The target was Cas2 from Bacillus, a CRISPR-associated protein of the family that helps acquire new spacers. The site engaged by the starting antibody Fv combined a polar stretch of helix and loop with neighboring strands and loops rich in nonpolar side chains.

Target sequence: MSNVKIITYVLSKPERDHEDLIKAIKNYETWEKITEFTWIVATTNSCINIMNILKKHLHSNDRMFVAELTGISAWKNILCKT

Starting Fv: VH: QVQLVQSGAEVKKPGASVKVSCKASGYTFTDFWMHWVRQAPGQGLEWMGRIDPKDGKTKYAPRLQDRVTMTRDTSTSTVYMELSSLRSEDTAVYYCARSKGNKIDYWGQGTTVTVSS VL: DVVMTQSPLSLPVTLGQPASISCKSSQSLLFVKGRNGLNWFQQRPGQSPRRLIYEASNRASGVPDRFSGSGSGTDFTLKISRVEAEDVGVYYCMQSLVAPLTFGQGTRLEIK

Predicted complex (target, then binder):
């Protein structure tokens, strides 16, 4: 069982204020911003529950994908947390 | 230096409520979460919940969520924990603890709450 | 809830000898960049807990280097290379990956 999820999205209007989405992501227990539109969170919430919570902060043309990770990863030049 | 100073000991009867305060100093109050953790006599540690002082948003342990309320006052850099419908098993030392995210680093001195008939 | 299991629960040690405490989680605590949401706290008699180790292996500021943490995933260890009299107390592991935050039962370290 893995509590680690990846969240990635595309905003149809990226210039628009999306602070509510960011606040919702940062309210998960553990999080890290990986790239501009990609986050990893740790939570007991399912991928479906995460989508249901976060989609409230998306516009109709926005895209989002949520998947569970094993926690094993590799990286190059990812954004720093905080 | 970081300090978390809690209110004094309380003695309560079953069915009452208790409100414990935790005054923070030595850091930017709204940059860190505040947790409450309790320890019954001779027992281990139980997480009760946390509050983000920036916006007041809380998360509570499921066992306690119907009875616990956490609030803050940013003007005094103080967090409060209120536990209602007290029972004898709520007798414990109550700690506030600061964290960045969920990484707890500093603890208050503890507040003894005794619930007895 | 993630269950944290410590062993041993009681640890008598001769002064100057090493001590080792095991902590196991019911779920993986591994996050990104090889980081683990596992912490160790020391509670001396009559005192509040004090952070020793964060993210499994990072020693907190002011903690002597005789304390070290290791492990990843579900199995973690706290080691004291040479036990001193001031090390008497109860040691707790805590997972900080997901809420509710959960603690091990504690390991009471005593000088024999």
């Amino acid at each position: 069982m893995s509590n680690v999820k990846i969240i990635t999205y595309v905003l149809s209007k990226p210039e628009r204020d999306h602070e509510d989405l960011i606040k919702a992501i940062k309210n998960y227990e553990t999080w890290e911003k990986i790239t501009e539109f990609t986050w990893i969170v740790a939570t007991t919430n399912s991928c479906i529950n995460i989508m249901n919570i976060l989609k409230k902060h998306l516009h109709s043309n926005d895209r989002m994908f949520v998947a569970e990770l094993t926690g094993i990863s590799a990286w190059k030049n990812i954004l720093c947390k905080t | 230096q970081v300090q978390l100073v809690q209110s004094g000991a309380e003695v309560k009867k079953p069915g009452a409520s208790v409100k414990v305060s935790c005054k923070a100093s030595g850091y930017t109050f709204t940059d860190f979460w505040m947790h409450w953790v309790r320890q019954a006599p001779g027992q281990g540690l139980e997480w009760m919940g946390r509050i983000d002082p920036k916006d007041g948003k809380t998360k509570y342990a499921p066992r306690l969520q119907d009875r616990v309320t956490m609030t803050r006052d940013t003007s005094t850099s103080t967090v409060y924990m209120e536990l209602s419908s007290l029972r004898s098993e709520d007798t414990a030392v109550y700690y506030c603890a600061r964290s960045k995210g969920n990484k707890i680093d500093y603890w208050g001195q503890g507040t003894t709450v005794t619930v007895s008939s | 809830d993630v269950v944290m299991t410590q062993s041993p629960l009681s640890l008598p040690v001769t002064l100057g000898q090493p001590a080792s405490i095991s902590c196991k989680s019911s779920q993986s605590l591994l996050f990104v960049k090889g980081r683990n949401g596992l912490n160790w706290f020391q509670q001396r008699p009559g005192q509040s807990p004090r952070r020793l180790i964060y993210e499994a292996s990072n020693r907190a500021s002011g903690v002597p280097d005789r304390f070290s943490g290791s492990g990843s995933g579900t199995d973690f260890t706290l080691k004291i290379s040479r036990v001193e009299a001031e090390d008497v107390g109860v040691y707790y592991c805590m997972q900080s990956l997901v809420a509710p935050l959960t603690f091990g039962q504690g390991t009471r370290l005593e000088i024999k």

Residues were numbered sequentially along each chain shown, not by an antibody convention. All structures and binding effects described here came from computation, and none was measured. Each variant was made from the incumbent, the best design up to that point, and compared with it.

## Variant 1

Changing light-chain arginine 35 to serine left computed binding about the same, and the incumbent was kept. In CDR-L1, the arginine had formed a salt bridge with target Glu32, whereas serine made no lasting contact. The bridge appeared dispensable, perhaps because light-chain Lys33 paired with the same glutamate.

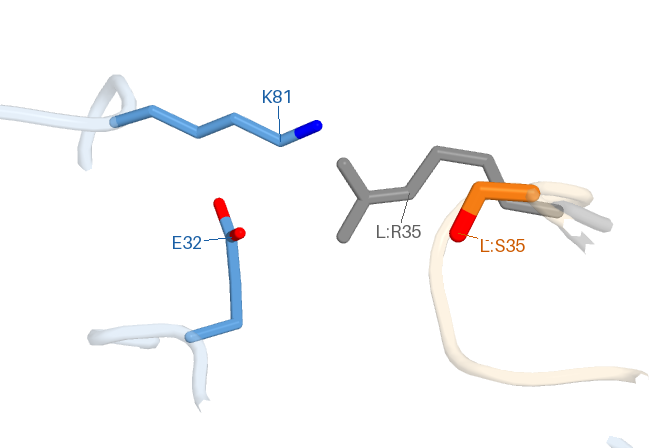
Light-chain arginine 35 to serine is shown near target Glu32 and Lys81, with the old side chain gray, the new one orange and target residues blue. Throughout, dashed lines are the polar contacts of just the one model drawn; some don't hold up in repeat predictions, and the text doesn't count them.

## Variant 2

Light-chain valine 98 to tryptophan was computed to be unfavorable and was dropped. This CDR-L3 valine had rested against target Asn3, Ala42, Thr43 and Thr44. The variant could not be placed reliably, so crowding by the much larger indole ring was only an inference.

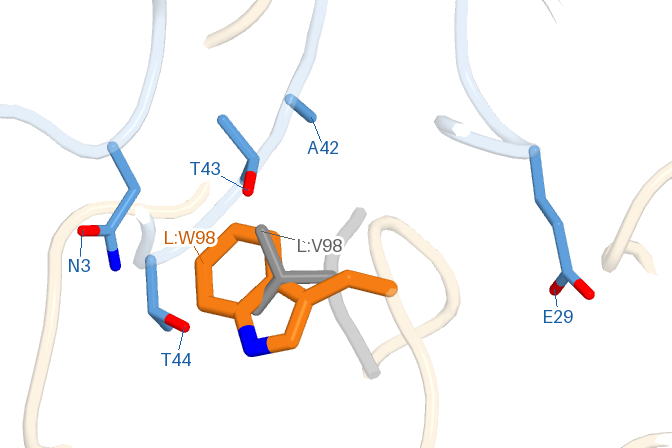
Light-chain valine 98 to tryptophan is shown with target Asn3, Ala42, Thr43 and Thr44.

## Variant 3

With light-chain phenylalanine 31 to glutamine, valine 32 to glutamate and valine 98 to tyrosine, the design ranked far worse and was discarded. Light-chain Phe31 had lain across the target strands, touching Val4, Thr30 to Glu32, and Ile40 to Ala42, while light-chain Val32 met target Glu32 and Ile40. No dependable binding geometry emerged. Lost aromatic packing, repulsion from target Glu32 and bulk at light-chain position 98 were plausible but inseparable causes.

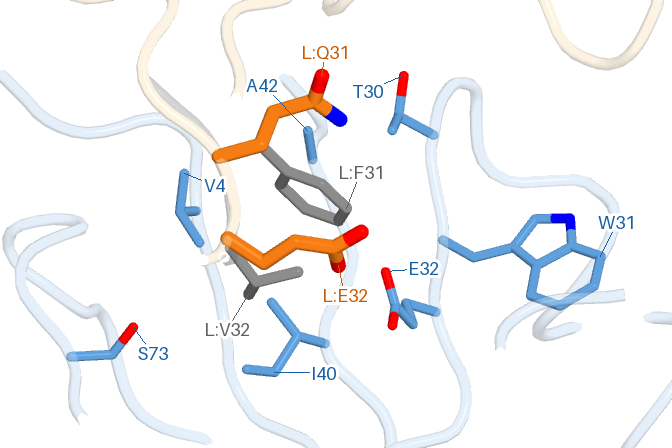
Light-chain phenylalanine 31 to glutamine and valine 32 to glutamate are overlaid on the earlier design's pose, near target Val4, Glu32 and Ile40.

## Variant 4

Light-chain leucine 30 to proline, phenylalanine 31 to tryptophan and leucine 97 to lysine came out far behind in the prediction and were not kept. Light-chain Leu30 had touched target Gly71, and light-chain Leu97 had packed against target Thr30 and Ala42, with a backbone hydrogen bond to the threonine. The new arrangement was uncertain, but a constrained backbone, a larger ring or a charge in place of nonpolar packing could each have disturbed the fit.

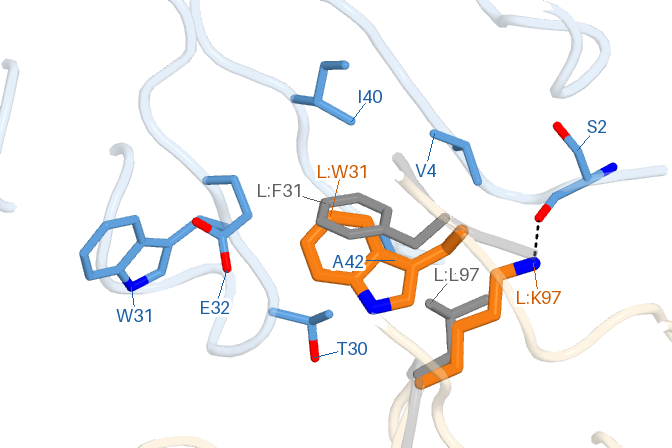
Light-chain phenylalanine 31 to tryptophan and leucine 97 to lysine appear beside target Val4, Thr30, Ile40 and Ala42.

## Variant 5

Heavy-chain asparagine 102 to threonine, with light-chain leucine 30 to lysine and alanine 99 to proline, ranked about level with the incumbent, which stayed. The threonine and proline leaned on target Glu29 as their predecessors had. The lysine gave up target Gly71 and only grazed target Val4, suggesting that the leucine's contact was not essential.

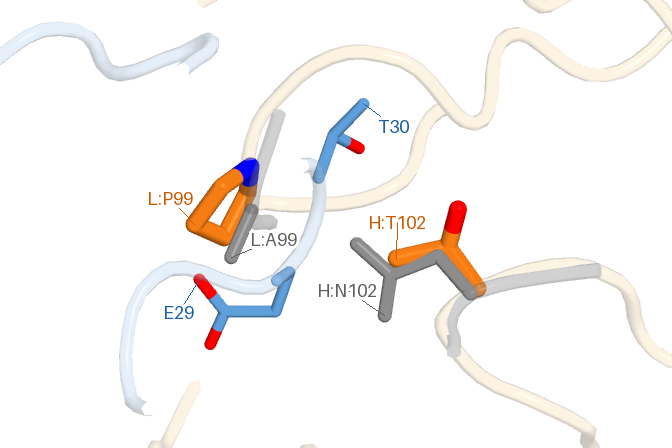
Heavy-chain asparagine 102 to threonine and light-chain alanine 99 to proline are drawn with target Glu29 and Thr30.

## Variant 6

Light-chain valine 32 to phenylalanine, lysine 33 to phenylalanine and glycine 34 to valine were together computed to be roughly neutral and were not adopted. Light-chain Phe32 reached target Ile34, Ile40 and Ile78. Light-chain Phe33 still packed against target Trp75 and Ile78 but lost the salt bridge to target Glu32, and the new valine found no stable partner. Elsewhere, heavy-chain Asp52 gained a salt bridge with target Lys23. Gains and losses may have cancelled.

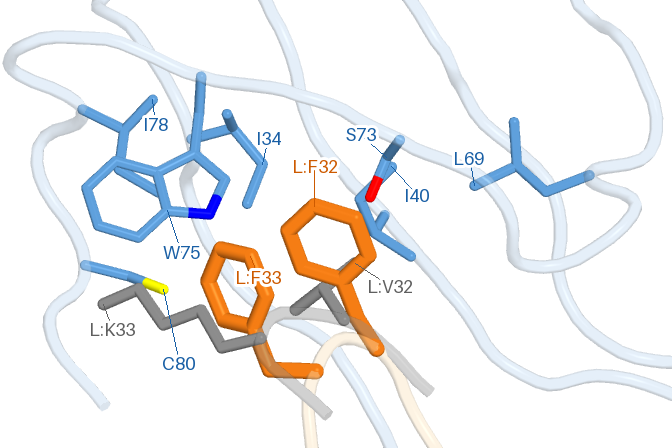
Light-chain valine 32 to phenylalanine and lysine 33 to phenylalanine are shown with target Ile34, Ile40, Trp75 and Ile78.

## Variant 7

Computed binding went up with heavy-chain lysine 57 to leucine, and this variant became the incumbent. Both side chains lay against target Asn27 from CDR-H2. New hydrogen bonds joined heavy-chain Lys59 to the backbone of target Asn27, and heavy-chain Asn102 to target Thr30. A neutral side chain may have sat more easily beside a target helix carrying Lys23 and Lys26.

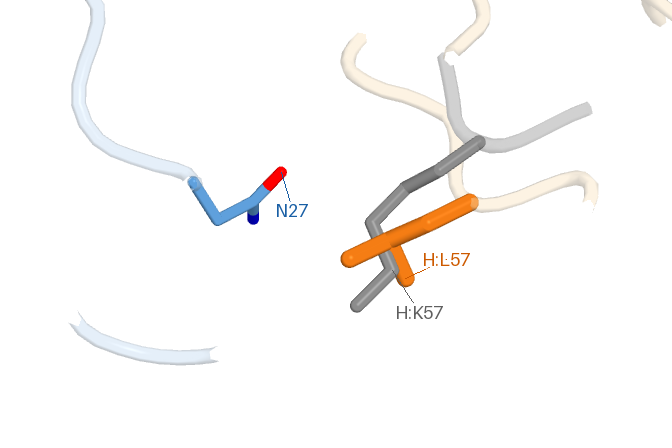
Heavy-chain lysine 57 to leucine is shown beside target Asn27.

## Variant 8

Light-chain lysine 33 to arginine came out ahead in the prediction and was carried forward. Arginine preserved the salt bridge with target Glu32 and the packing against target Trp75 and Ile78, while light-chain Arg35 added packing against that glutamate. The flat guanidinium group probably suited a position between a carboxylate and an aromatic ring, although the residue's own partners were unchanged.

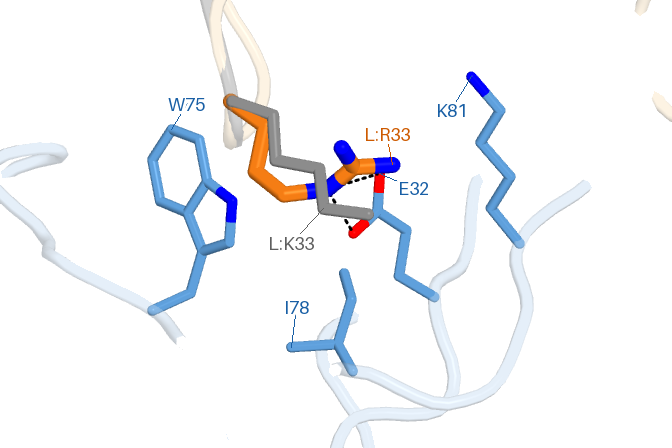
Light-chain lysine 33 to arginine appears with target Glu32, Trp75 and Ile78.

## Variant 9

Heavy-chain tryptophan 33 to asparagine and glycine 101 to asparagine, with light-chain arginine 35 to tyrosine, ranked worse and were set aside. The CDR-H1 tryptophan's packing against target Asn27 and Glu29 disappeared, and the tyrosine merely brushed target Thr30 instead of pairing with target Glu32. Heavy-chain Asp52 also lost its bridge to target Lys23. New contacts, including heavy-chain Asn101 against target Thr82, did not compensate. Since the arginine had been dispensable earlier, the missing tryptophan was a reasonable but unproven suspect.

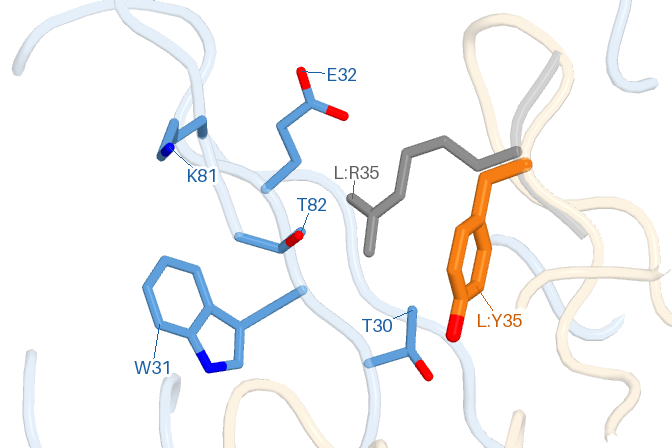
Light-chain arginine 35 to tyrosine is drawn with target Thr30, Glu32 and Thr82.

## Variant 10

Heavy-chain aspartate 52 to isoleucine and aspartate 55 to tyrosine, with light-chain valine 32 to phenylalanine, were computed to be favorable, giving a new incumbent. Both aspartates had formed salt bridges with target Lys23. Now the tyrosine lay against that lysine, and the isoleucine lightly touched target Lys26 and Asn27. The phenylalanine spread across target Ile34, Ile40, Trp75 and Ile78. Broader nonpolar packing may have outweighed the lost ion pairs, but no single change could be credited, and the same phenylalanine had been part of a neutral combination in variant 6.

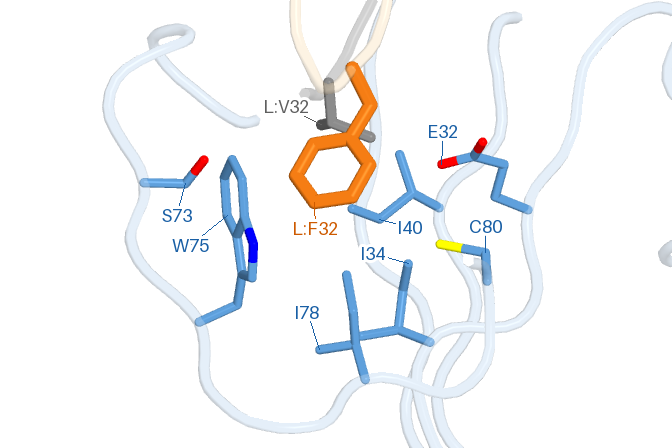
Light-chain valine 32 to phenylalanine is shown among target Ile34, Ile40, Trp75 and Ile78.

## Variant 11

Light-chain leucine 101 to arginine made little difference to computed binding, so leucine stayed. This CDR-L3 position exchanged packing against target Glu29 for a salt bridge with it. The cost of stripping water from the charges may have offset their attraction.

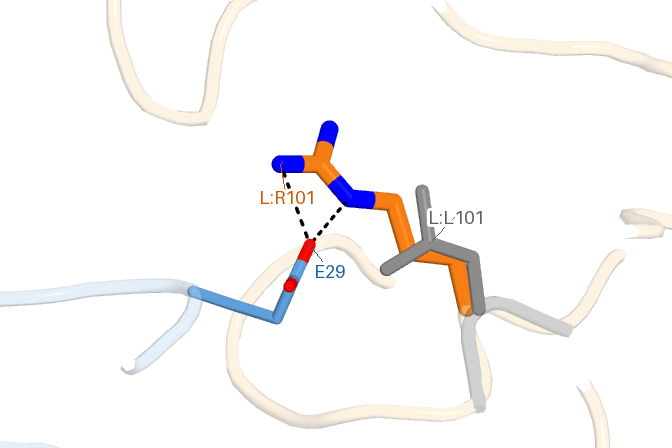
Light-chain leucine 101 to arginine is shown beside target Glu29.

## Variant 12

Heavy-chain tyrosine 55 to glutamate and glycine 101 to lysine, with light-chain phenylalanine 32 to tyrosine, came out behind in the prediction and were rejected. The glutamate still lay against target Lys23, and the CDR-H3 lysine gained a salt bridge with target Glu32, plus packing and a backbone hydrogen bond at target Trp31. The new tyrosine kept target Ile34 and Ile40 but traded Trp75 and Ile78 for Ser73. Its hydroxyl may have suited that nonpolar patch poorly, though this change was not isolated.

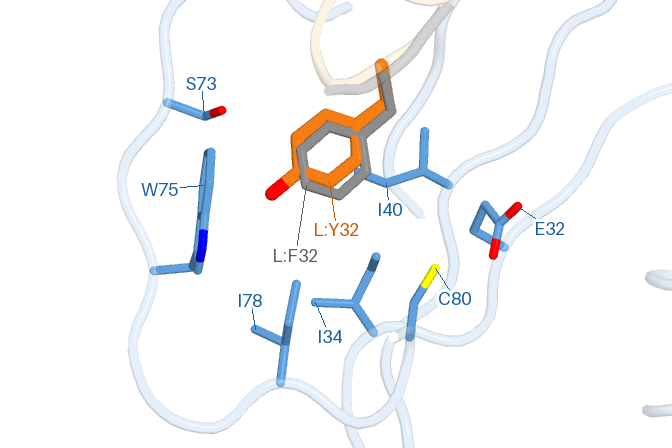
Light-chain phenylalanine 32 to tyrosine appears with target Ile34, Ile40, Ser73, Trp75 and Ile78.

## Variant 13

On changing heavy-chain leucine 57 to glutamate, computed binding went down, and leucine was retained. It had packed against target Lys23 and Asn27, whereas glutamate scarcely reached the asparagine. As leucine had also outranked lysine, the position seemed to prefer nonpolar packing to either charge.

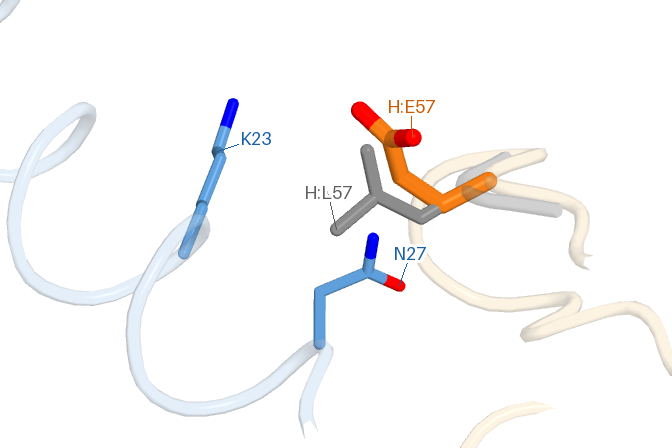
Heavy-chain leucine 57 to glutamate is drawn with target Lys23 and Asn27.

## Variant 14

Light-chain leucine 101 to tyrosine came out about even in the prediction, leaving the incumbent in place. Tyrosine maintained the packing against target Glu29 and added a hydrogen bond to it. As with arginine, a polar partner here apparently offered that glutamate little advantage over water.

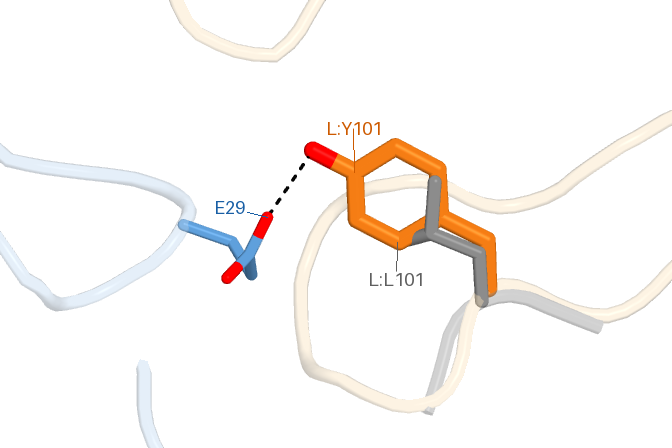
Light-chain leucine 101 to tyrosine is shown beside target Glu29.

## Variant 15

Heavy-chain histidine 35 to asparagine and lysine 59 to tyrosine, with light-chain phenylalanine 31 to tryptophan, were computed to be strongly unfavorable and were discarded. The asparagine, like the histidine, only skimmed target Glu29. The tyrosine lost the lysine's hydrogen bond and packing at target Asn27. Tryptophan touched the same residues as phenylalanine, so its contacts did not explain the decline, although strain from its size remained possible.

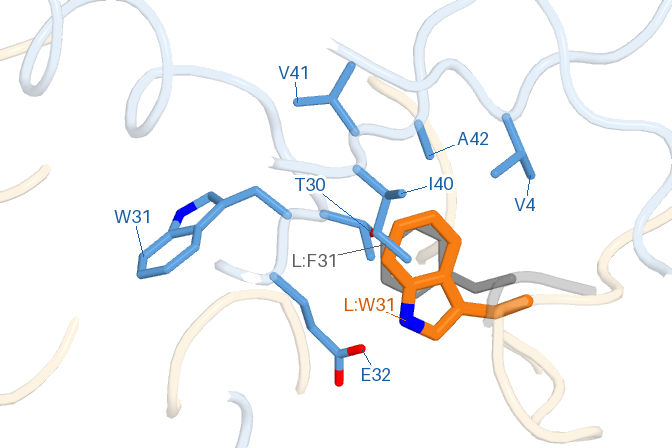
Light-chain phenylalanine 31 to tryptophan is shown with target Val4, Trp31, Ile40 and Ala42.

## Variant 16

Heavy-chain lysine 59 to glutamine ranked worse and was not kept. Glutamine preserved the hydrogen bond to the backbone of target Asn27 but no longer packed against that residue. Light-chain Ala99 lost contact with target Glu29, while heavy-chain Tyr55 and Asn102 gained packing against target Lys26 and Glu29, respectively. Lysine's reach or charge probably mattered beyond the hydrogen bond.

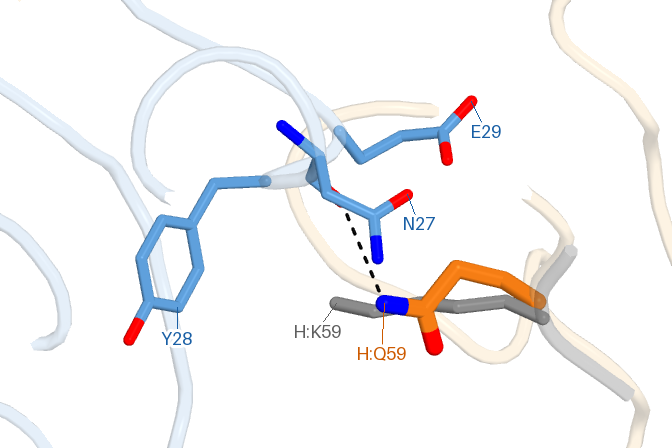
Heavy-chain lysine 59 to glutamine appears with target Asn27, Tyr28 and Glu29.

## Final design

The best design overall was variant 10, which ranked far better than the start and had a confidently predicted interface. It carried heavy-chain aspartate 52 to isoleucine, aspartate 55 to tyrosine and lysine 57 to leucine, with light-chain valine 32 to phenylalanine and lysine 33 to arginine.

Final Fv: VH: QVQLVQSGAEVKKPGASVKVSCKASGYTFTDFWMHWVRQAPGQGLEWMGRIIPKYGLTKYAPRLQDRVTMTRDTSTSTVYMELSSLRSEDTAVYYCARSKGNKIDYWGQGTTVTVSS VL: DVVMTQSPLSLPVTLGQPASISCKSSQSLLFFRGRNGLNWFQQRPGQSPRRLIYEASNRASGVPDRFSGSGSGTDFTLKISRVEAEDVGVYYCMQSLVAPLTFGQGTRLEIK

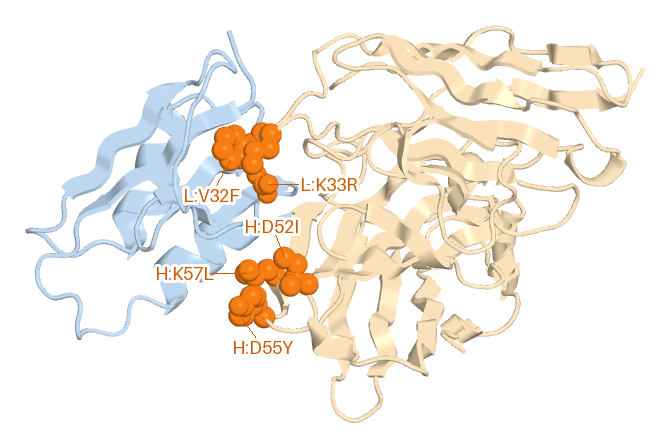
The final complex is shown with the target pale blue, the binder pale orange and side chains differing from the start as orange spheres.

## What the predictions favored

In CDR-L1, the predictions favored aromatic packing beside a positive charge: light-chain Phe31 across the target strands, light-chain Phe32 on the patch around target Ile34 and Ile78, and light-chain Arg33 between target Glu32 and Trp75. In CDR-L3, light-chain Ser96 and Leu97 made backbone hydrogen bonds with target Thr30, and compact light-chain Val98 fitted against target Ala42 to Thr44.

Along the target helix, they favored nonpolar heavy-chain Leu57 and long, basic heavy-chain Lys59 at target Asn27. Heavy-chain Tyr55 covered target Lys23, though its benefit was seen only together with heavy-chain Ile52 and light-chain Phe32. Heavy-chain Arg50 bonded to target Asn27 and Glu29, and heavy-chain Trp33 packed against the latter.

The predictions argued against a bulky ring at light-chain position 98, either charge at heavy-chain position 57 and replacement of heavy-chain Lys59. Every variant replacing light-chain Phe31 fell far behind, though always alongside other changes. An extra salt bridge or hydrogen bond from light-chain position 101 to target Glu29 brought no clear computed gain.